# A helical minibinder against a DUF2007 domain-containing protein

The starting design was a 94-residue minibinder that laid its third helix across a mostly helical face of the target, a DUF2007 domain-containing protein from a Deltaproteobacteria bacterium. All structures, and all verdicts on whether a change helped, hurt or preserved binding, were computed rather than measured.

Target sequence: MFETLEGVYATGDLFAIEVAKGVLESNGVFARIKEAGASPYPVSVVTGLADRILLTYPESAKRARELLRLAEEDGVLSGGSLLEG

Starting design: MGLEEIIEELREALDRFIERAERMDGKPSVEEVKEFRRRVKKPANEAISELEKAEAEGEPEELIEELLEIIIRFKLLVFSLKIKIKKKEEEAAQ

In silico complex, binder last:
Amino acid sequence: MFETLEGVYATGDLFAIEVAKGVLESNGVFARIKEAGASPYPVSVVTGLADRILLTYPESAKRARELLRLAEEDGVLSGGSLLEG
Amino acid sequence: MGLEEIIEELREALDRFIERAERMDGKPSVEEVKEFRRRVKKPANEAISELEKAEAEGEPEELIEELLEIIIRFKLLVFSLKIKIKKKEEEAAQ
Repeated sequence: MFETLEGVYATGDLFAIEVAKGVLESNGVFARIKEAGASPYPVSVVTGLADRILLTYPESAKRARELLRLAEEDGVLSGGSLLEG
Repeated sequence: MGLEEIIEELREALDRFIERAERMDGKPSVEEVKEFRRRVKKPANEAISELEKAEAEGEPEELIEELLEIIIRFKLLVFSLKIKIKKKEEEAAQ
């Protein structure tokens, strides 16, 4: 049985989502990009602000958010929003 | 110099930086990692500037995509070196 994935980052910027995915993967955290319309988050918010969600396993979500926050603080990642768990 | 030549130079630089970073898994000092990170950031910023110029000039999408891939790889390298620096600084503060 496949686990439900958890969203950790949202953006409409194609470059931001790829950077964020790479940040997670290069640090050993599973990452998958999901386009809006299949997101568990409200469609109107995603469609109006961001059309891509970065997903990971629930057990990795805390680590993923920490990495993404560090990447934002370092300036390599911008243009999106961390999603609370 | 044309965008294709600039992309090739940036890609070669990036490949050399990545190879150098892989060799650093020994015992570089915090200062050595910081200096290397500064050297990587210069062509990374140049690549970002070239992307802005290329988009403004309407360059072919294939070249824009190549440049974006290079920029993403630069950003990931810069971030990985930041993580290495933070770990070394935390160890020194202990």

Along that third helix, the binder's Leu68 rested on target Phe15, Ile72 on target Val19, and Leu76 on target Gly22 and Val23. Binder Phe79 sat among the target's Val23, Leu70, Ala71 and Val76. That last valine, in a target loop, also met binder Val78 and formed a backbone hydrogen bond with binder Lys75. Further along, the binder's Lys82 lay against target Asp74 and Lys86 against target Leu70, while Arg37 reached from the second helix to make a salt bridge with target Asp74.

Each design was made from, and compared with, the best one so far, called the parent sequence.

Design 1. Replacing binder Arg37 with His and Leu76 with Trp gave a design that ranked lower. His37 held target Asp74 by a hydrogen bond in place of the salt bridge, though binder Lys41 now paired with that aspartate. Trp76 lay on target Val19 and Gly22 and bonded to the valine's backbone, but left target Val23. Either the lost charge or the bulky ring could have been responsible.

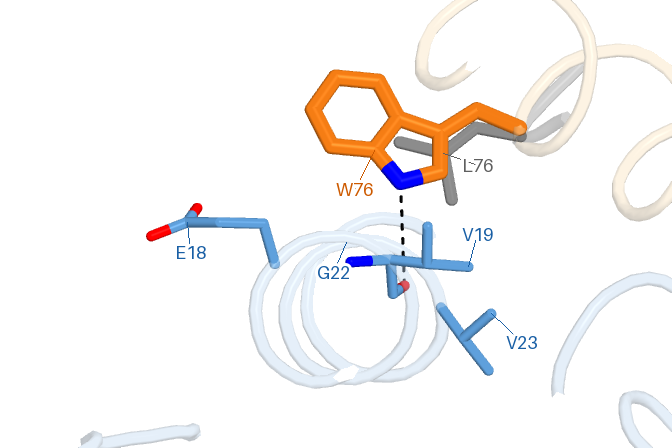
Binder Leu76 to Trp near target Glu18, Val19, Gly22 and Val23, with the old side chain gray, the new one orange and target residues blue. In every panel, a dashed line is a polar contact in that particular model; a bond that most other predictions lack is treated as absent in the text.

Design 2. Glu69 to Met, in the binder's third helix, left the ranking about where it was. Neither side chain kept in touch with the target, which probably explains why trading an acid for a hydrophobic group mattered so little. The parent sequence stayed.

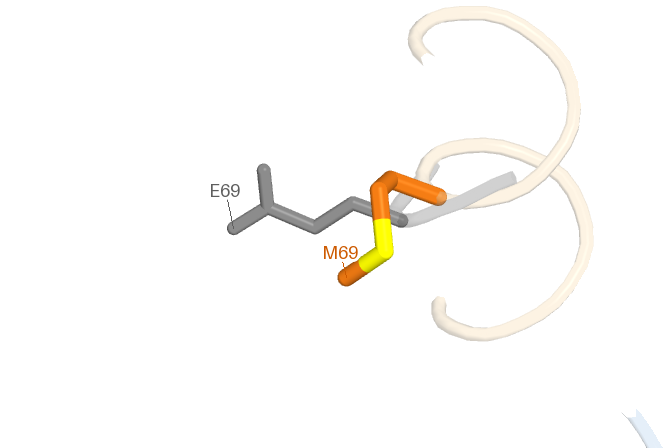
Binder Glu69 to Met, with no target residue near enough to draw.

Design 3. With Lys75 to Val and Phe79 to Ile, both in the third helix, the binder ranked far lower. The lysine had bonded to the target's loop, and the ring had covered the hydrophobic patch around target Val23 and Leu70. This design could not be placed reliably on the target, so the loss of those interactions was only a plausible cause.

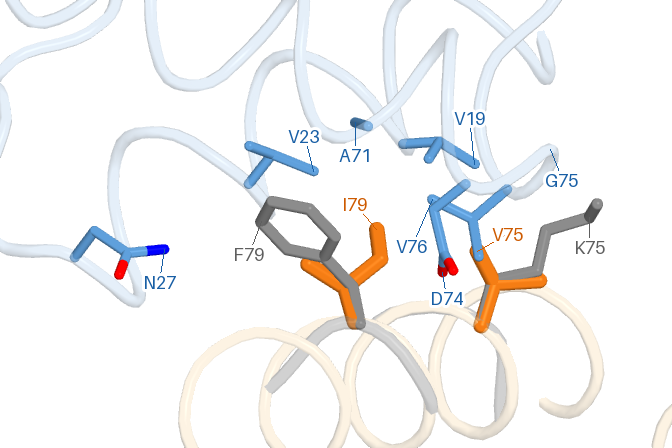
Binder Lys75 to Val and Phe79 to Ile, overlaid on the earlier pose near target Val19, Val23, Ala71, Asp74 and Val76.

Design 4. On its own, binder Phe79 to Ile ranked lower. Isoleucine kept the target's Leu70, Ala71 and Val76 and added Asp74, but no longer reached Val23. A smaller, branched side chain apparently could not span the patch as the ring had. The milder drop suggested that replacing binder Lys75 had added to the damage in design 3.

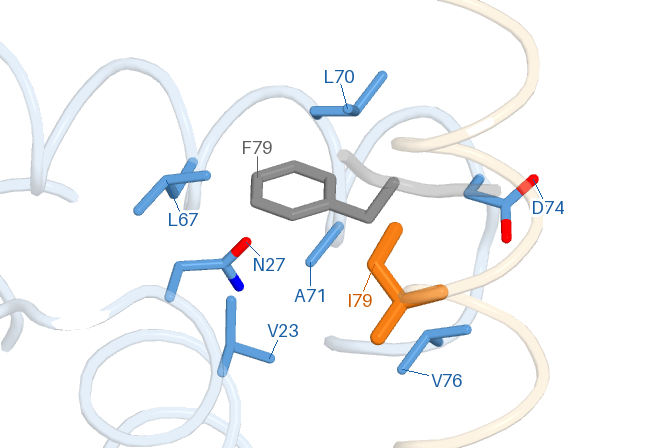
Binder Phe79 to Ile among target Val23, Leu70, Ala71, Asp74 and Val76.

Design 5. Leu68 to Asn and Glu69 to Met, neighbours in the binder's third helix, ranked higher, and both entered the parent sequence. Asn68 lay against target Phe15 as leucine had, and Met69 found no lasting partner. Elsewhere, binder Leu76 gained target Val19, while binder Lys75 lost its hydrogen bond to the loop. Since Met69 alone had changed little, the gain seemed to need Asn68, alone or with the methionine. A compact amide may have fitted better beside the ring, though the contacts did not settle this.

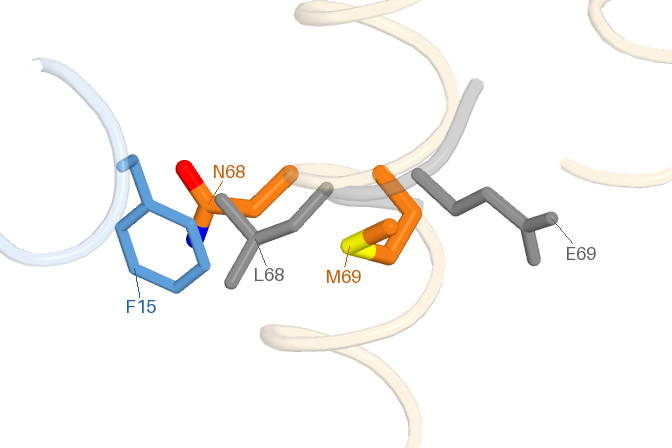
Binder Leu68 to Asn and Glu69 to Met beside target Phe15.

Design 6. The binder replacements Arg37 to Lys and Leu76 to Val ranked far lower. Lysine kept the positive charge but not the salt bridge to target Asp74, perhaps for want of arginine's reach and forked tip. Leucine had covered target Val19, Gly22 and Val23, whereas valine met only the glycine. Binder Val78 and Lys86 also came away from the target. Both replacements shed contacts, so neither could take the blame alone.

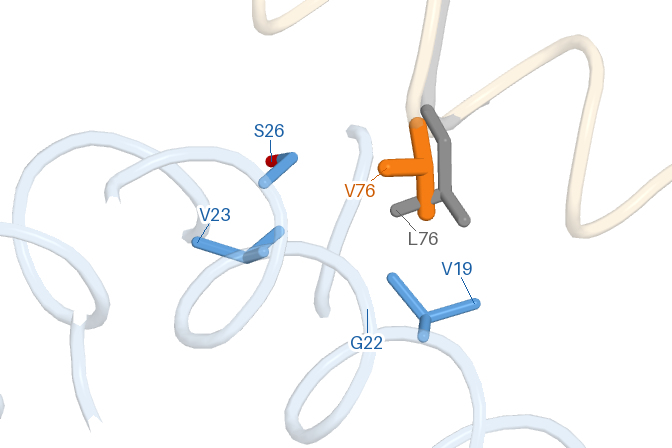
Binder Leu76 to Val facing target Val19, Gly22, Val23 and Ser26.

Design 7. A lower rank followed Arg37 to Tyr, in the binder's second helix. The salt bridge with target Asp74 became a hydrogen bond, and a new contact between binder Lys75 and target Val19 did not make up for it. As a single replacement, this was the cleanest sign that the aspartate preferred a charged partner to a neutral one.

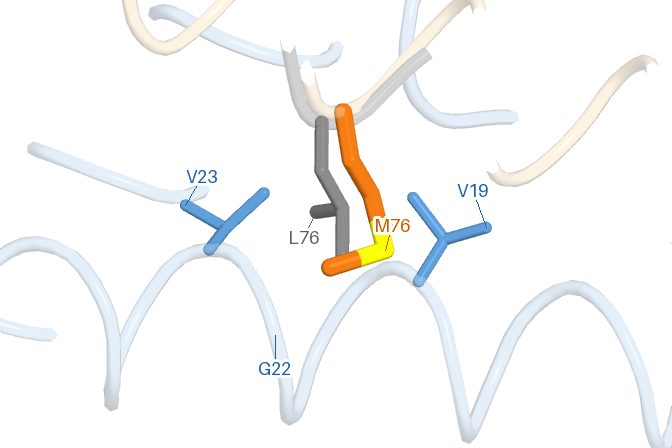
Binder Leu76 to Met facing target Val19, Gly22 and Val23.

That numbering skipped a step, so the order needs stating exactly: the seventh design made was Leu76 to Met with Ile83 to Ser, both in the binder's third helix, and it ranked far lower. Leu76 had covered target Val19, Gly22 and Val23, and Ile83 had grazed target Asn27, Leu67 and Leu70. No dependable placement emerged, so the flexible methionine and the small polar serine both remained suspects.

Design 8. Binder Arg37 to Tyr, described just above, was the eighth design made. It ranked lower with a hydrogen bond to target Asp74 in place of the salt bridge, and the parent sequence kept its arginine.

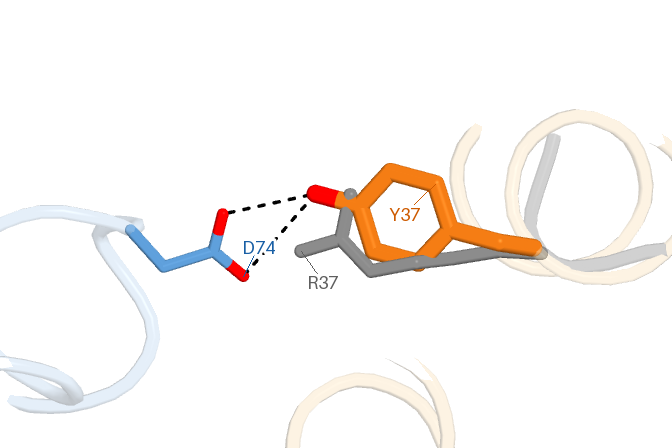
Binder Arg37 to Tyr beside target Asp74.

Design 9. Ile72 to Val, in the binder's third helix, ranked higher and joined Asn68 and Met69 in the parent sequence. Though a carbon smaller, valine kept target Phe15 and Val19 and added target Glu18. Binder Met69 now reached target Phe15, and binder Lys75 settled on target Val19. Trimming the side chain probably let this stretch of helix sit closer.

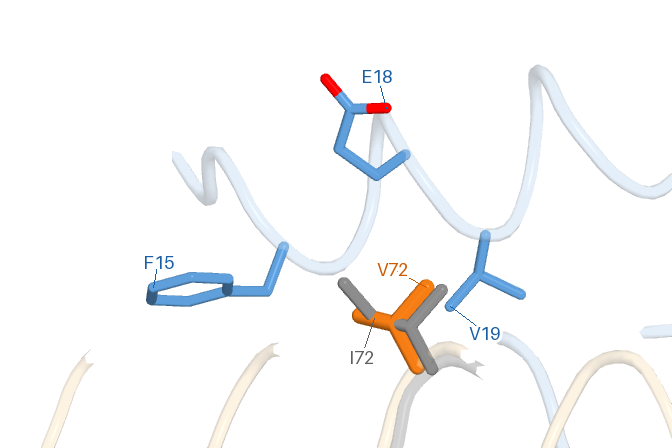
Binder Ile72 to Val against target Phe15, Glu18 and Val19.

Design 10. Arg11 to Glu in the binder's first helix and Glu65 to Asp in its third ranked level with the parent sequence and were not kept. Position 11 had no regular target partner with either charge. Glu65 had rested on target Phe15, which the shorter aspartate only grazed, so that contact seemed to count for little.

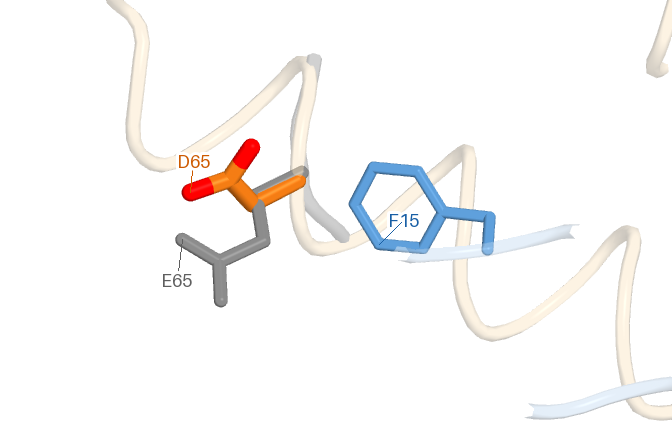
Binder Glu65 to Asp near target Phe15.

Design 11. Little changed in rank with Glu35 to Ala, and the parent sequence stood. Although it shared the binder's second helix with Arg37, this position did not engage the target before or after, so its charge appeared dispensable.

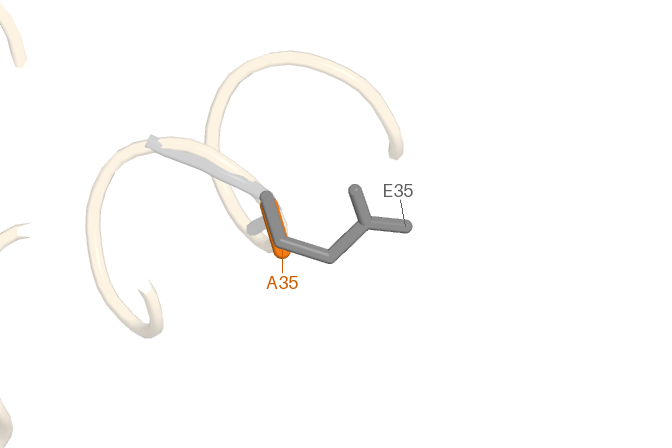
Binder Glu35 to Ala, with no target residue in drawing range.

Design 12. Val78 to Ile, in the binder's third helix, ranked about the same and was set aside. Both branched hydrophobic side chains leaned on Val76 in the target's loop, and the extra carbon found no new partner.

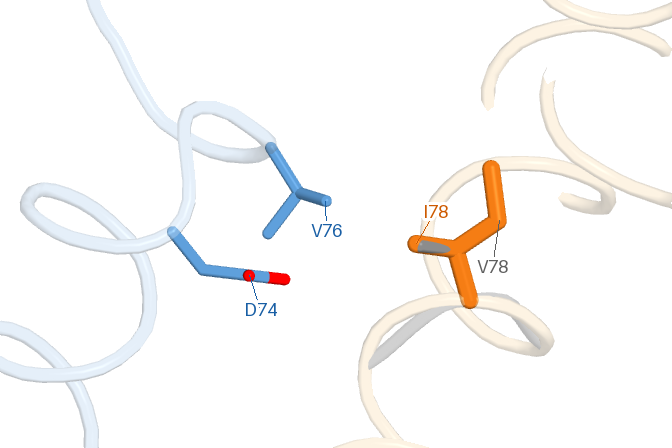
Binder Val78 to Ile near target Asp74 and Val76.

Design 13. Arg16 to Glu in the first helix, with Asn68 to Gln in the third, sent the binder far lower in rank. Position 16 made no persistent target contact in either form. Gln68 only brushed target Phe15, and binder Met69 lost that ring while binder Ile71 picked it up. The longer amide may have upset the fit there, but an indirect effect of the charge reversal could not be excluded.

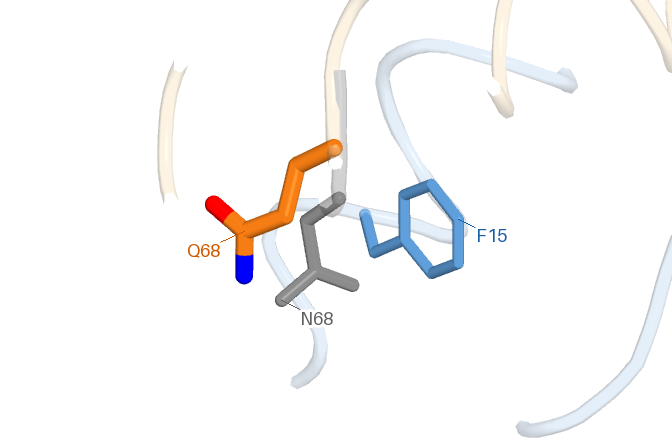
Binder Asn68 to Gln beside target Phe15.

Design 14. The ranking held steady after Lys27 to Arg, in a binder loop, and Glu52 to Gly, in the second helix. Neither position engaged the target before or after. Glycine can destabilize a helix, but no clear cost appeared here. Neither replacement was carried forward.

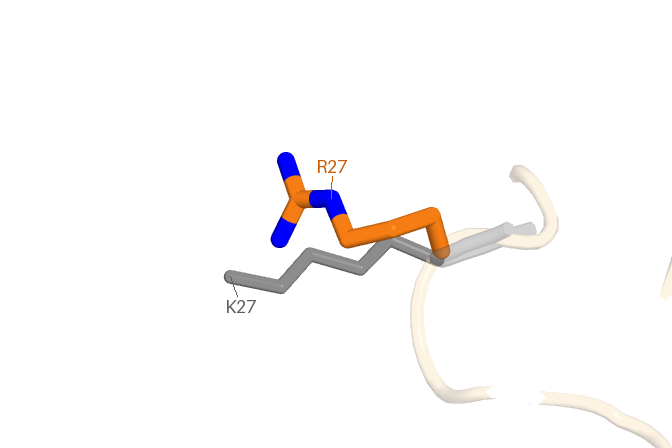
Binder Lys27 to Arg, with no target residue close enough to show.

Design 15. Val78 to Tyr and Phe79 to Tyr, side by side in the binder's third helix, ranked lower. Tyr78 kept target Val76 and added target Asp74. Tyr79 retained the phenylalanine's partners and formed a hydrogen bond to the backbone of target Leu67. The contacts therefore did not explain the drop. Burying a hydroxyl or crowding the loop may have cost more than the additions returned.

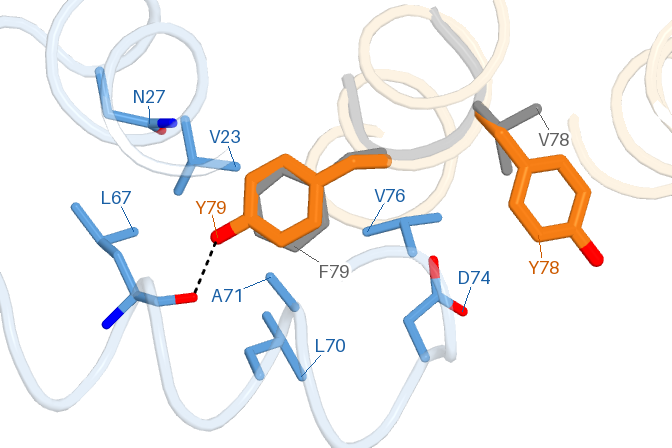
Binder Val78 to Tyr and Phe79 to Tyr among target Val23, Leu67, Leu70, Ala71, Asp74 and Val76.

Design 16. Glu65 to Asp and Phe74 to Tyr, both in the binder's third helix, roughly tied with the parent sequence, which stayed. This time the aspartate remained against target Phe15, as glutamate had. Binder position 74 had no stable target contact with or without the hydroxyl.

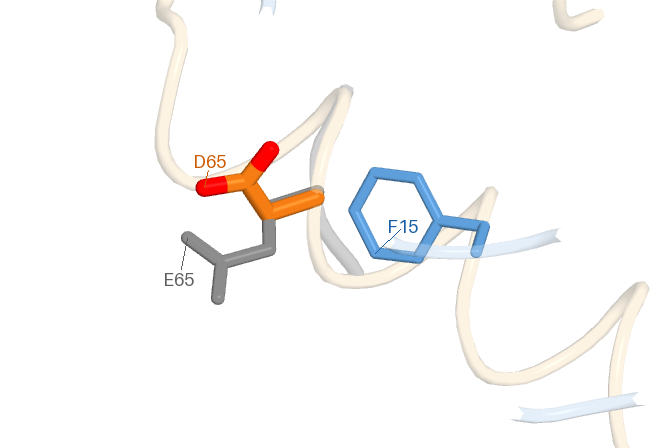
Binder Glu65 to Asp alongside target Phe15.

Design 17. With Arg20 to Gln in the first helix and Val30 to Ala in the second, the binder ranked much as before. Neither the old nor the new side chains held on to the target, which fitted the flat result, and neither replacement was kept.

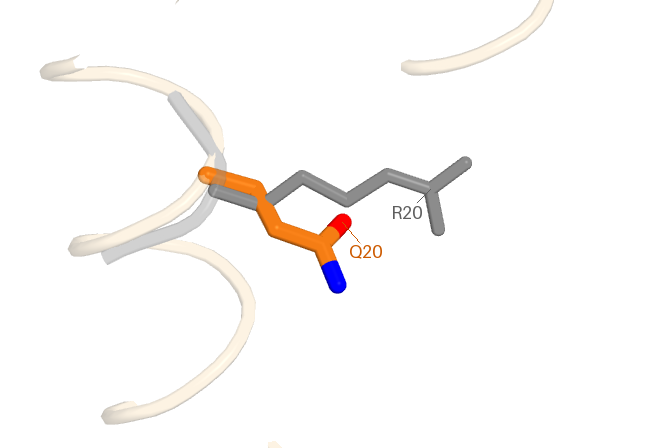
Binder Arg20 to Gln, with no target residue near enough to appear.

Design 18. Glu12 to Arg in the binder's first helix and Ile83 to Leu in its third made no real difference to the rank and were dropped. Position 12 still had no lasting target partner, and leucine skimmed target Asn27, Leu67 and Leu70 as isoleucine had. Binder Phe79 added target Asp74 without evident benefit.

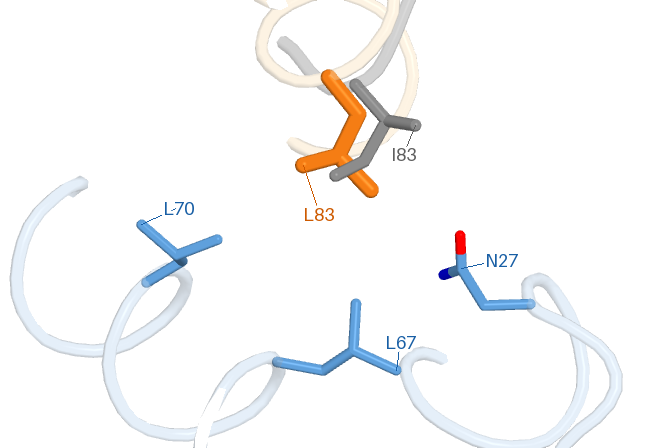
Binder Ile83 to Leu near target Asn27, Leu67 and Leu70.

Design 19. Pairing Glu66 to Gln with Ile83 to Leu, both in the binder's third helix, also ranked on a par with the parent sequence, which remained in place. Position 66 did not engage the target as acid or amide, and position 83 kept its glancing contact with target Asn27, Leu67 and Leu70. Leucine and isoleucine seemed interchangeable there.

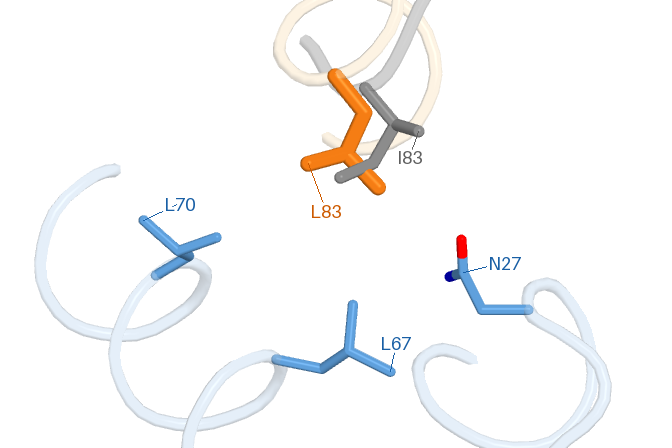
Binder Ile83 to Leu facing target Asn27, Leu67 and Leu70.

The best overall was design 9, carrying Leu68 to Asn, Glu69 to Met and Ile72 to Val. It ranked far higher than the starting design, and its interface was predicted with confidence.

Final design: MGLEEIIEELREALDRFIERAERMDGKPSVEEVKEFRRRVKKPANEAISELEKAEAEGEPEELIEELNMIIVRFKLLVFSLKIKIKKKEEEAAQ

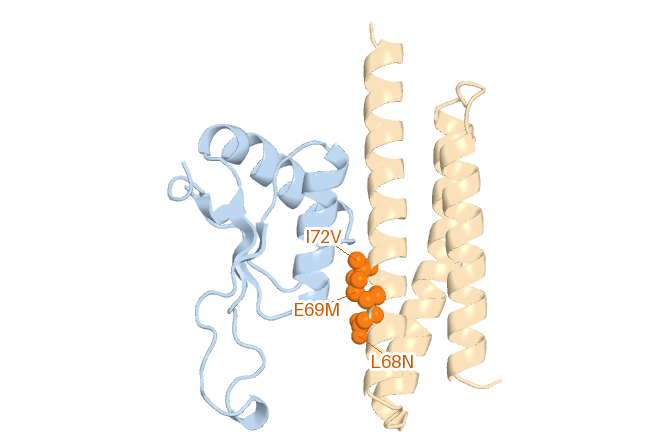
The whole final complex, with the target pale blue, the binder pale orange and side chains that differ from the start as orange spheres.

The predictions favored a binder whose third helix carried most of the interface. Near target Phe15, Glu18 and Val19, they preferred compact side chains, Asn68 and Val72, with binder Met69 and Glu65 also meeting the ring. In the middle, they favored binder Leu76 over target Val19, Gly22 and Val23, and Phe79 spanning target Val23, Leu70, Ala71 and Val76, supported by binder Lys75 and a valine or isoleucine at 78. Target Asp74 was best served by positive charge, forming salt bridges with binder Arg37 and Lys82 in the final model, while binder Lys86 covered target Leu70.

On the binder, the predictions argued most directly against Tyr37 and Ile79. They also disfavored designs with His or Lys at 37, Gln at 68, Val at 75, Trp, Val or Met at 76, tyrosines at 78 and 79, or Ser at 83, although each of these was seen only alongside another replacement. Changes confined to positions outside the interface brought no predicted gain.